Engineer: The target is UPF0178 protein CTC_02403 from Clostridium tetani.

Target sequence: MRILVDADACPGKHMIEKAASENNVEVIMYCDINHRLESSYSEIKYVESGFQSVDMVIVNEVKKGDIVISQDYGLAALVLGKGAYAINPKGYIYDNDNIDRLLFERHMSGKIRRSGGKTFNPRKRMEEDDKRLYENLIFLIGKAKK

Starting minibinder sequence: MRIFRRFLKKLFEYLRENPISREELIDSVEYALSLILRIPDKEEKINVLKELIRESKEVIKEKF

Analyst: Every structure and outcome here is predicted, and none is measured.

Engineer: The first trial pairs Glu24Asp in the binder's helix 2 with Val48Ala in helix 3. Glu24 grazes target Lys111, while Val48 has no stable target contact. Would this variant bind better or worse than the starting design, our reference?

Analyst: Worse, by prediction, so both are dropped. Asp24 gains a salt bridge to target Lys111, but binder Ile3 and Phe4 lose contact with target Leu80 and Ala77, respectively. That lost packing may outweigh the gain, though neither mutation can be singled out.

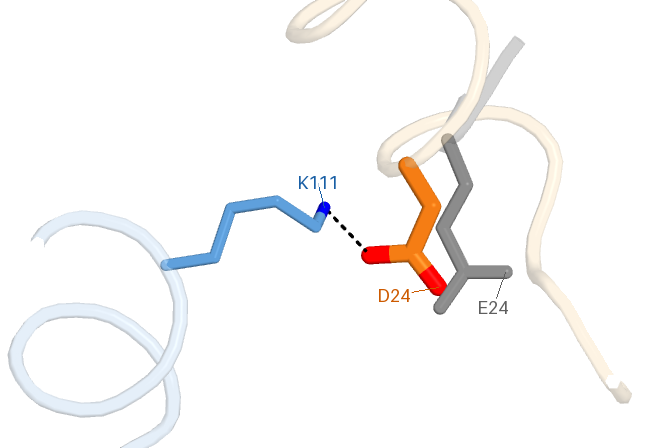
Glu24Asp beside target Lys111, with the old side chain gray, the new one orange and target residues blue. In every panel, a dashed line is a polar contact in that particular model; the text goes by what most predictions agree on, which may be fewer bonds.

Engineer: Binder Lys10, in helix 1, forms a salt bridge with target Asp100 and touches Arg101. Leu25, in helix 2, is off the interface. Which way does affinity move with Lys10Arg and Leu25Phe?

Analyst: Upward in the model, making this the reference. Arg10 keeps both partners and also reaches target Phe104. Its broad, charged guanidinium group may suit an acid and an aromatic ring side by side, but Phe25 could contribute indirectly.

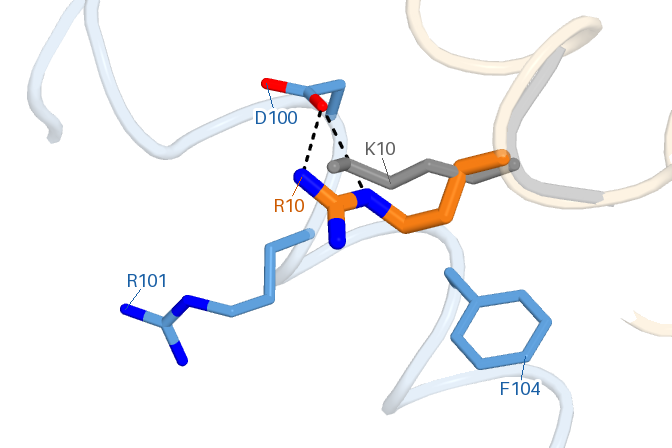
Lys10Arg with target Asp100, Arg101 and Phe104.

Engineer: Arg6, in the binder's helix 1, hydrogen-bonds to the backbone of target Asn96 and pairs with Asp100. Any binding benefit from Arg6Lys?

Analyst: No predicted benefit and no harm, so Arg6 stays. Lysine makes the same contacts, which suggests that either positive side chain can serve.

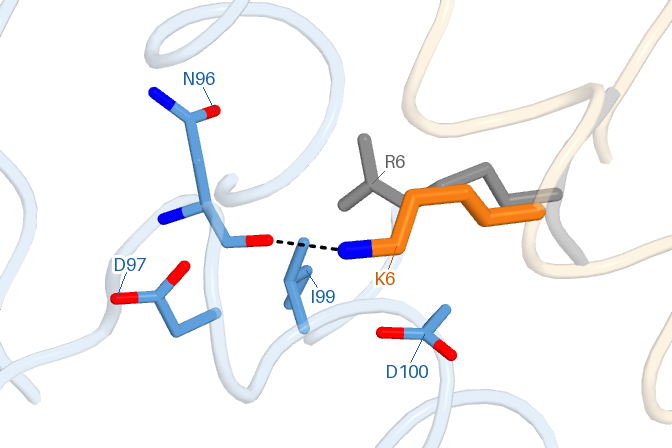
Arg6Lys with target Asn96 and Asp100.

Engineer: Binder Tyr31, in helix 2, rests against target Leu103 and His107 and hydrogen-bonds to the Leu103 backbone. Briefly, what does Tyr31His do to binding?

Analyst: It greatly impairs predicted binding, and Tyr31 stays. No reliable bound arrangement emerges, so the new contacts are unknown. The shorter, more polar histidine probably cannot match tyrosine's combination of packing and hydrogen bonding.

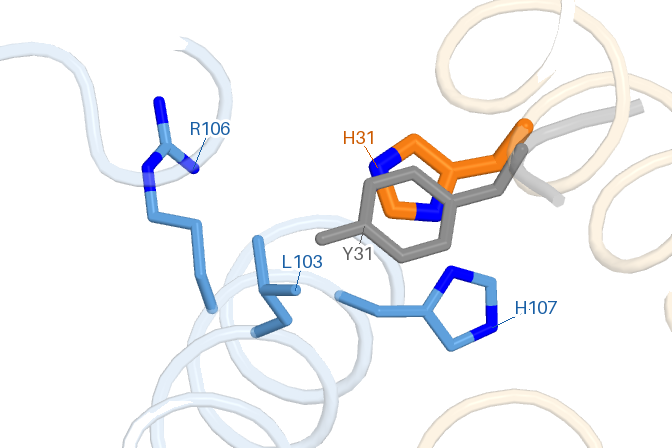
Tyr31His with target Leu103, Arg106 and His107.

Engineer: The binder's Glu55, in helix 3, makes no lasting contact with the target. Does Glu55Arg weaken the interaction?

Analyst: No, the modelled interaction tightens, and Arg55 joins the reference. It makes no lasting target contact either, so the contacts leave this gain unexplained.

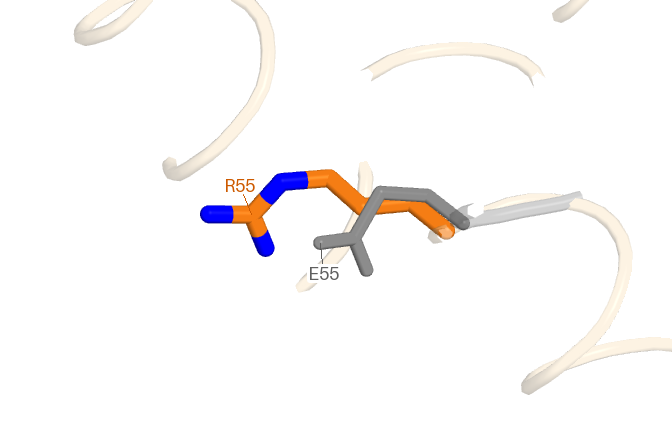
Glu55Arg, with no target residue near enough to draw.

Engineer: Back to binder Arg6, which engages target Asn96 and Asp100. Does Arg6Tyr make this a better binder?

Analyst: No, a far worse one by prediction, so it is discarded. Tyr6 still touches target Asp100, but has neither the salt bridge nor the hydrogen bond to Asn96. Since lysine preserves both, losing them together is a likely cause.

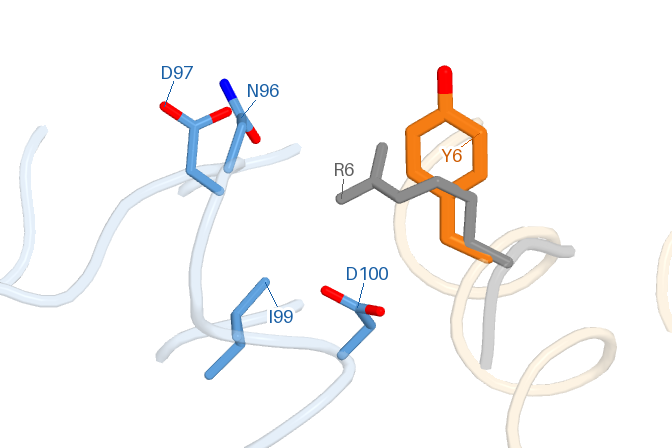
Arg6Tyr with target Asn96 and Asp100.

Engineer: Binder Tyr14, in helix 1, lies against target Phe104 and Met108. Would Tyr14Val bind better or worse than the reference?

Analyst: Far worse in the prediction, and Tyr14 remains. Valine touches target Phe104 but misses Met108. It is probably too short to cover this hydrophobic patch, and its branched shape is also less suited to a helix.

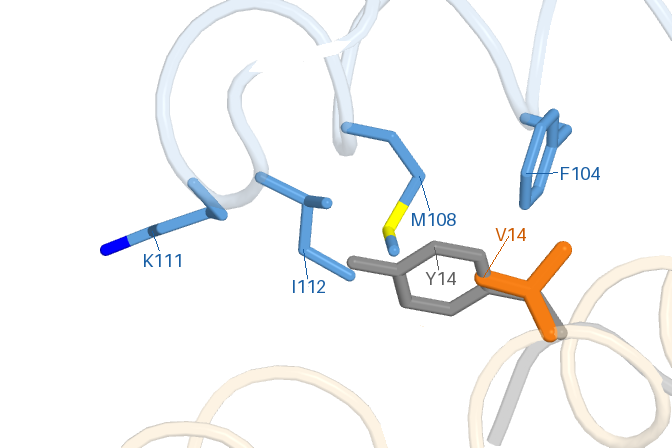
Tyr14Val with target Phe104 and Met108.

Engineer: In the reference, Ile3 in helix 1 touches target Leu80 and Ile99, and binder Glu24 now forms a salt bridge with target Lys111. Any benefit from Ile3Leu with Glu24Gln?

Analyst: None. The pair is a large predicted liability and is dropped. Leu3 keeps target Ile99 but trades Leu80 for Asn96. Gln24 touches target Lys111, whose salt bridge passes to binder Asp27. Poorer hydrophobic fit, the altered charge pairing or both could be responsible.

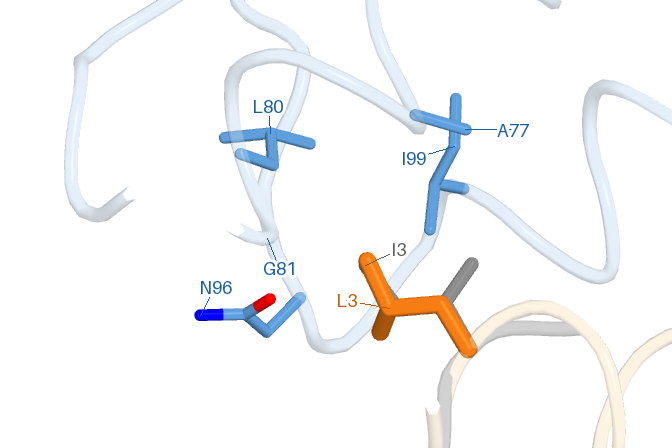
Ile3Leu with target Leu80, Asn96 and Ile99.

Engineer: Binder Phe7, in helix 1, contacts target Asp100, Leu103 and Phe104. Binder Arg38, in helix 2, forms salt bridges with target Asp55 and Asp72 and touches Gly74. What do Phe7Trp and Arg38Ser do to binding?

Analyst: They severely impair it in the model, and neither is kept. The binder cannot be placed with confidence. Tryptophan may crowd its site, and serine lacks the reach and charge to pair with the acids, but this trial cannot separate those effects.

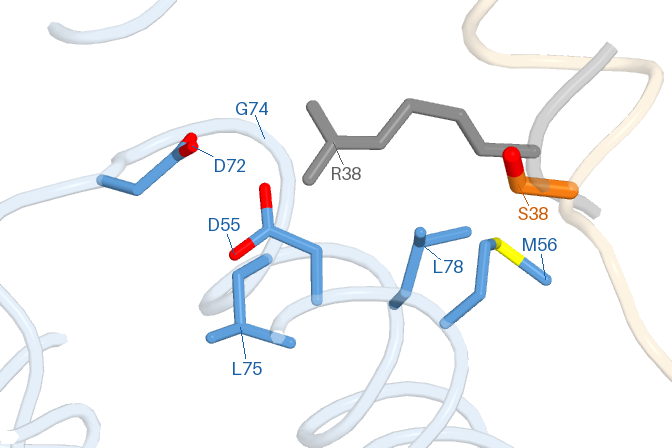
Arg38Ser with target Asp55, Asp72 and Gly74.

Engineer: On the binder's helix 2, Glu24 pairs with target Lys111, while Ser28 touches and hydrogen-bonds to target His107. Do Glu24Ser and Ser28Asn weaken the interaction?

Analyst: Yes, they are predicted to, so the reference holds. Ser24 hydrogen-bonds to target Lys111 in place of the salt bridge, and Asn28 keeps the hydrogen bond to target His107 without the packing. Either change might loosen this polar region.

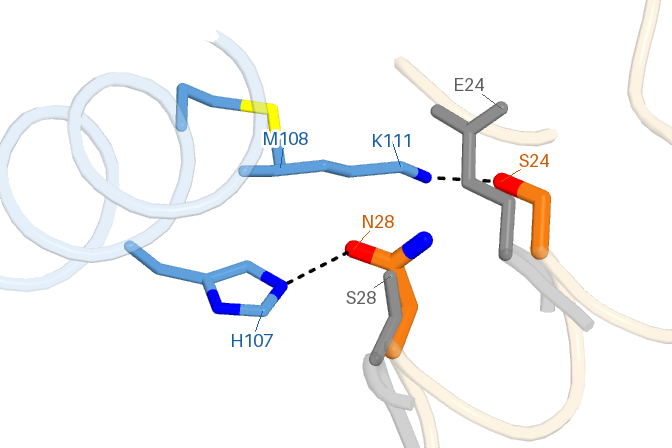
Glu24Ser and Ser28Asn with target His107, Met108 and Lys111.

Engineer: Binder Asn47, in helix 3, has no regular partner on the target. Does Asn47Ser make a better binder?

Analyst: No, predicted binding is about the same, and Asn47 stays. Serine also remains off the interface, which may be why the swap matters little.

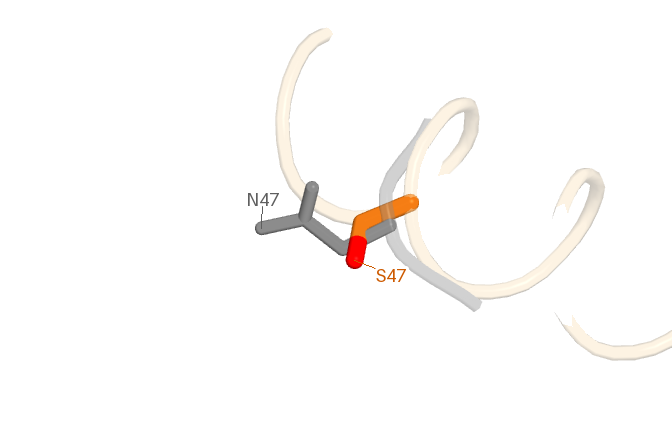
Asn47Ser, with no target residue close enough to show.

Engineer: Take binder Glu24 and Ser28 again, facing target Lys111 and His107. Would Glu24Gln with Ser28Asn bind better or worse?

Analyst: Worse than the reference, as modelled, so neither is adopted. Gln24 loses steady contact with the target, although binder Asp27 picks up target Lys111. Asn28 retains only its hydrogen bond, and binder Tyr31 loses its packing against target Leu103. The larger asparagine may fit poorly, but both trials containing it also remove Glu24's charge.

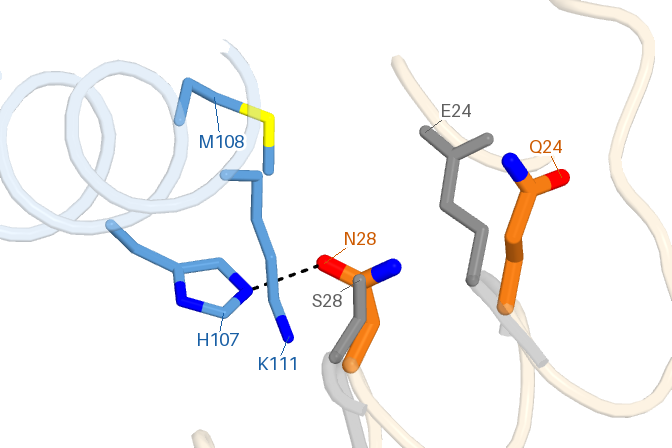
Glu24Gln and Ser28Asn with target His107, Met108 and Lys111.

Engineer: Binder Phe4, early in helix 1, sits against target Ala77 and Leu78. Which direction does affinity move with Phe4Ile?

Analyst: Sharply downward in the prediction, so Phe4 stays. Isoleucine only brushes those residues, and binder Ser28 and Tyr31 lose some packing too. Being hydrophobic seems insufficient here without the ring's reach.

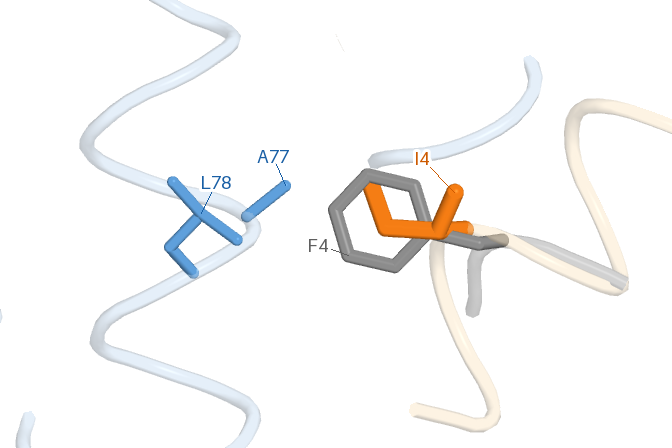
Phe4Ile with target Ala77 and Leu78.

Engineer: With Arg55 now in the reference, binder Arg6 still holds target Asn96 and Asp100. Any binding benefit from Arg6Lys in this setting?

Analyst: Yes, a slight predicted benefit, and Lys6 enters the reference. Its contacts match arginine's and do not explain the edge. Given the earlier neutral result, the two look nearly interchangeable.

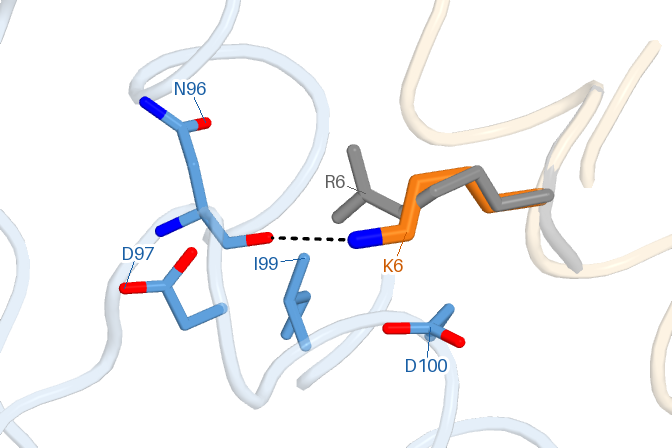
Arg6Lys with target Asn96, Asp97, Ile99 and Asp100.

Engineer: Binder Glu44, in helix 3, has no persistent target contact. Briefly, Glu44Asp and binding?

Analyst: Essentially no computed effect, so Glu44 stays. Asp44 is likewise off the interface. Elsewhere, binder Tyr14 gains contact with target Ile112 while binder Arg10 and Glu24 lose some packing, apparently with little net consequence.

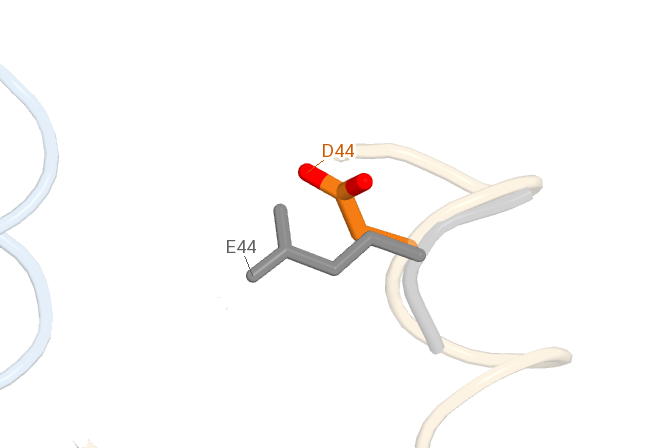
Glu44Asp, with no target residue within drawing range.

Engineer: Binder Tyr14 covers target Phe104 and Met108. Does Tyr14Trp weaken the interaction?

Analyst: No, the predicted interaction is essentially unaffected, and the reference keeps tyrosine. Tryptophan covers both target residues, though binder Lys6 loses its salt bridge to target Asp100. Together with the valine result, this suggests that the patch needs a side chain large enough to span it.

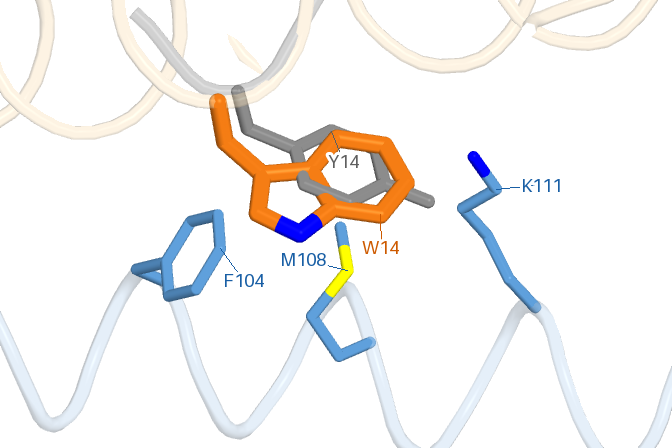
Tyr14Trp with target Phe104, Met108 and Lys111.

Engineer: Binder Arg10 pairs with target Asp100 and touches Arg101 and Phe104. Binder Asp27, in helix 2, just skims target His107 and Arg114. Do Arg10Asp and Asp27Met make a better binder?

Analyst: No, a much worse one by prediction, and both are rejected. There is no dependable complex to inspect. Asp10 would replace an attraction to target Asp100 with repulsion, a plausible cause, although Met27 may share the blame.

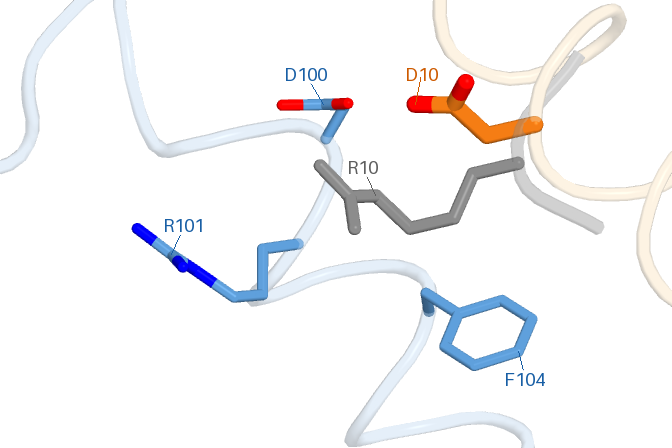
Arg10Asp with target Asp100, Arg101 and Phe104.

Engineer: Binder Tyr31 lies against target Leu103 and His107 and hydrogen-bonds to the Leu103 backbone. Would Tyr31Arg bind better or worse than the reference?

Analyst: Far worse in the model, so tyrosine stays. Arg31 leaves target Leu103, hydrogen-bonds to the His107 backbone and lies against Lys111 and Arg114, close to the latter's positive charge. Several contacts on the binder's helix 1 shift too. Repulsion may contribute, but since histidine also fares badly, losing tyrosine's particular fit is the likelier common cause.

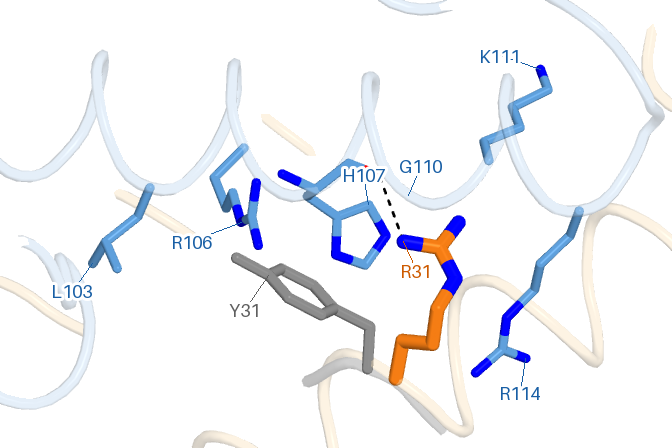
Tyr31Arg with target Leu103, His107, Lys111 and Arg114.

Engineer: Which design comes out best overall?

Analyst: The one carrying Arg6Lys, Lys10Arg, Leu25Phe and Glu55Arg. It is predicted to bind far better than the start, with moderate confidence in the modelled interface.

Final sequence: MRIFRKFLKRLFEYLRENPISREEFIDSVEYALSLILRIPDKEEKINVLKELIRRSKEVIKEKF

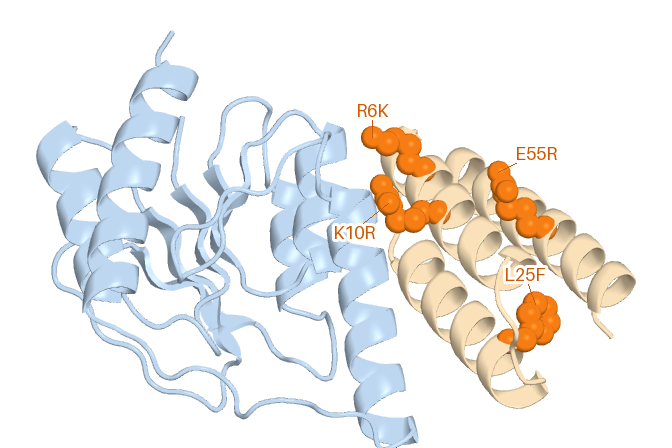
The final complex, with the target pale blue, the binder pale orange and side chains that differ from the start as orange spheres.

Engineer: What does this target want from a binder?

Analyst: The predictions favor large aromatic side chains against its helices: Phe4 on target Ala77 and Leu78, tyrosine or tryptophan at binder position 14 across target Phe104 and Met108, and Tyr31 on target Leu103 and His107. Binder Ile3, Phe7, Leu11 and Leu35 fill out that hydrophobic face, though the first two change only in paired mutations and the others are untested.

Around it, they favor complementary charges: lysine or arginine at binder positions 6 and 10 beside target Asp100, and Arg38 beside target Asp55 and Asp72. Binder Glu24 and Ser28 appear to suit target Lys111 and His107. Of these polar positions, only 6 is tested alone. Away from the interface, binder Arg55 is favored for unclear reasons, while Phe25 is supported only alongside Arg10.

The predictions argue against shrinking the aromatic residues, replacing Tyr31 with histidine or arginine, removing positive charges that face the target's acids, and bringing like charges together.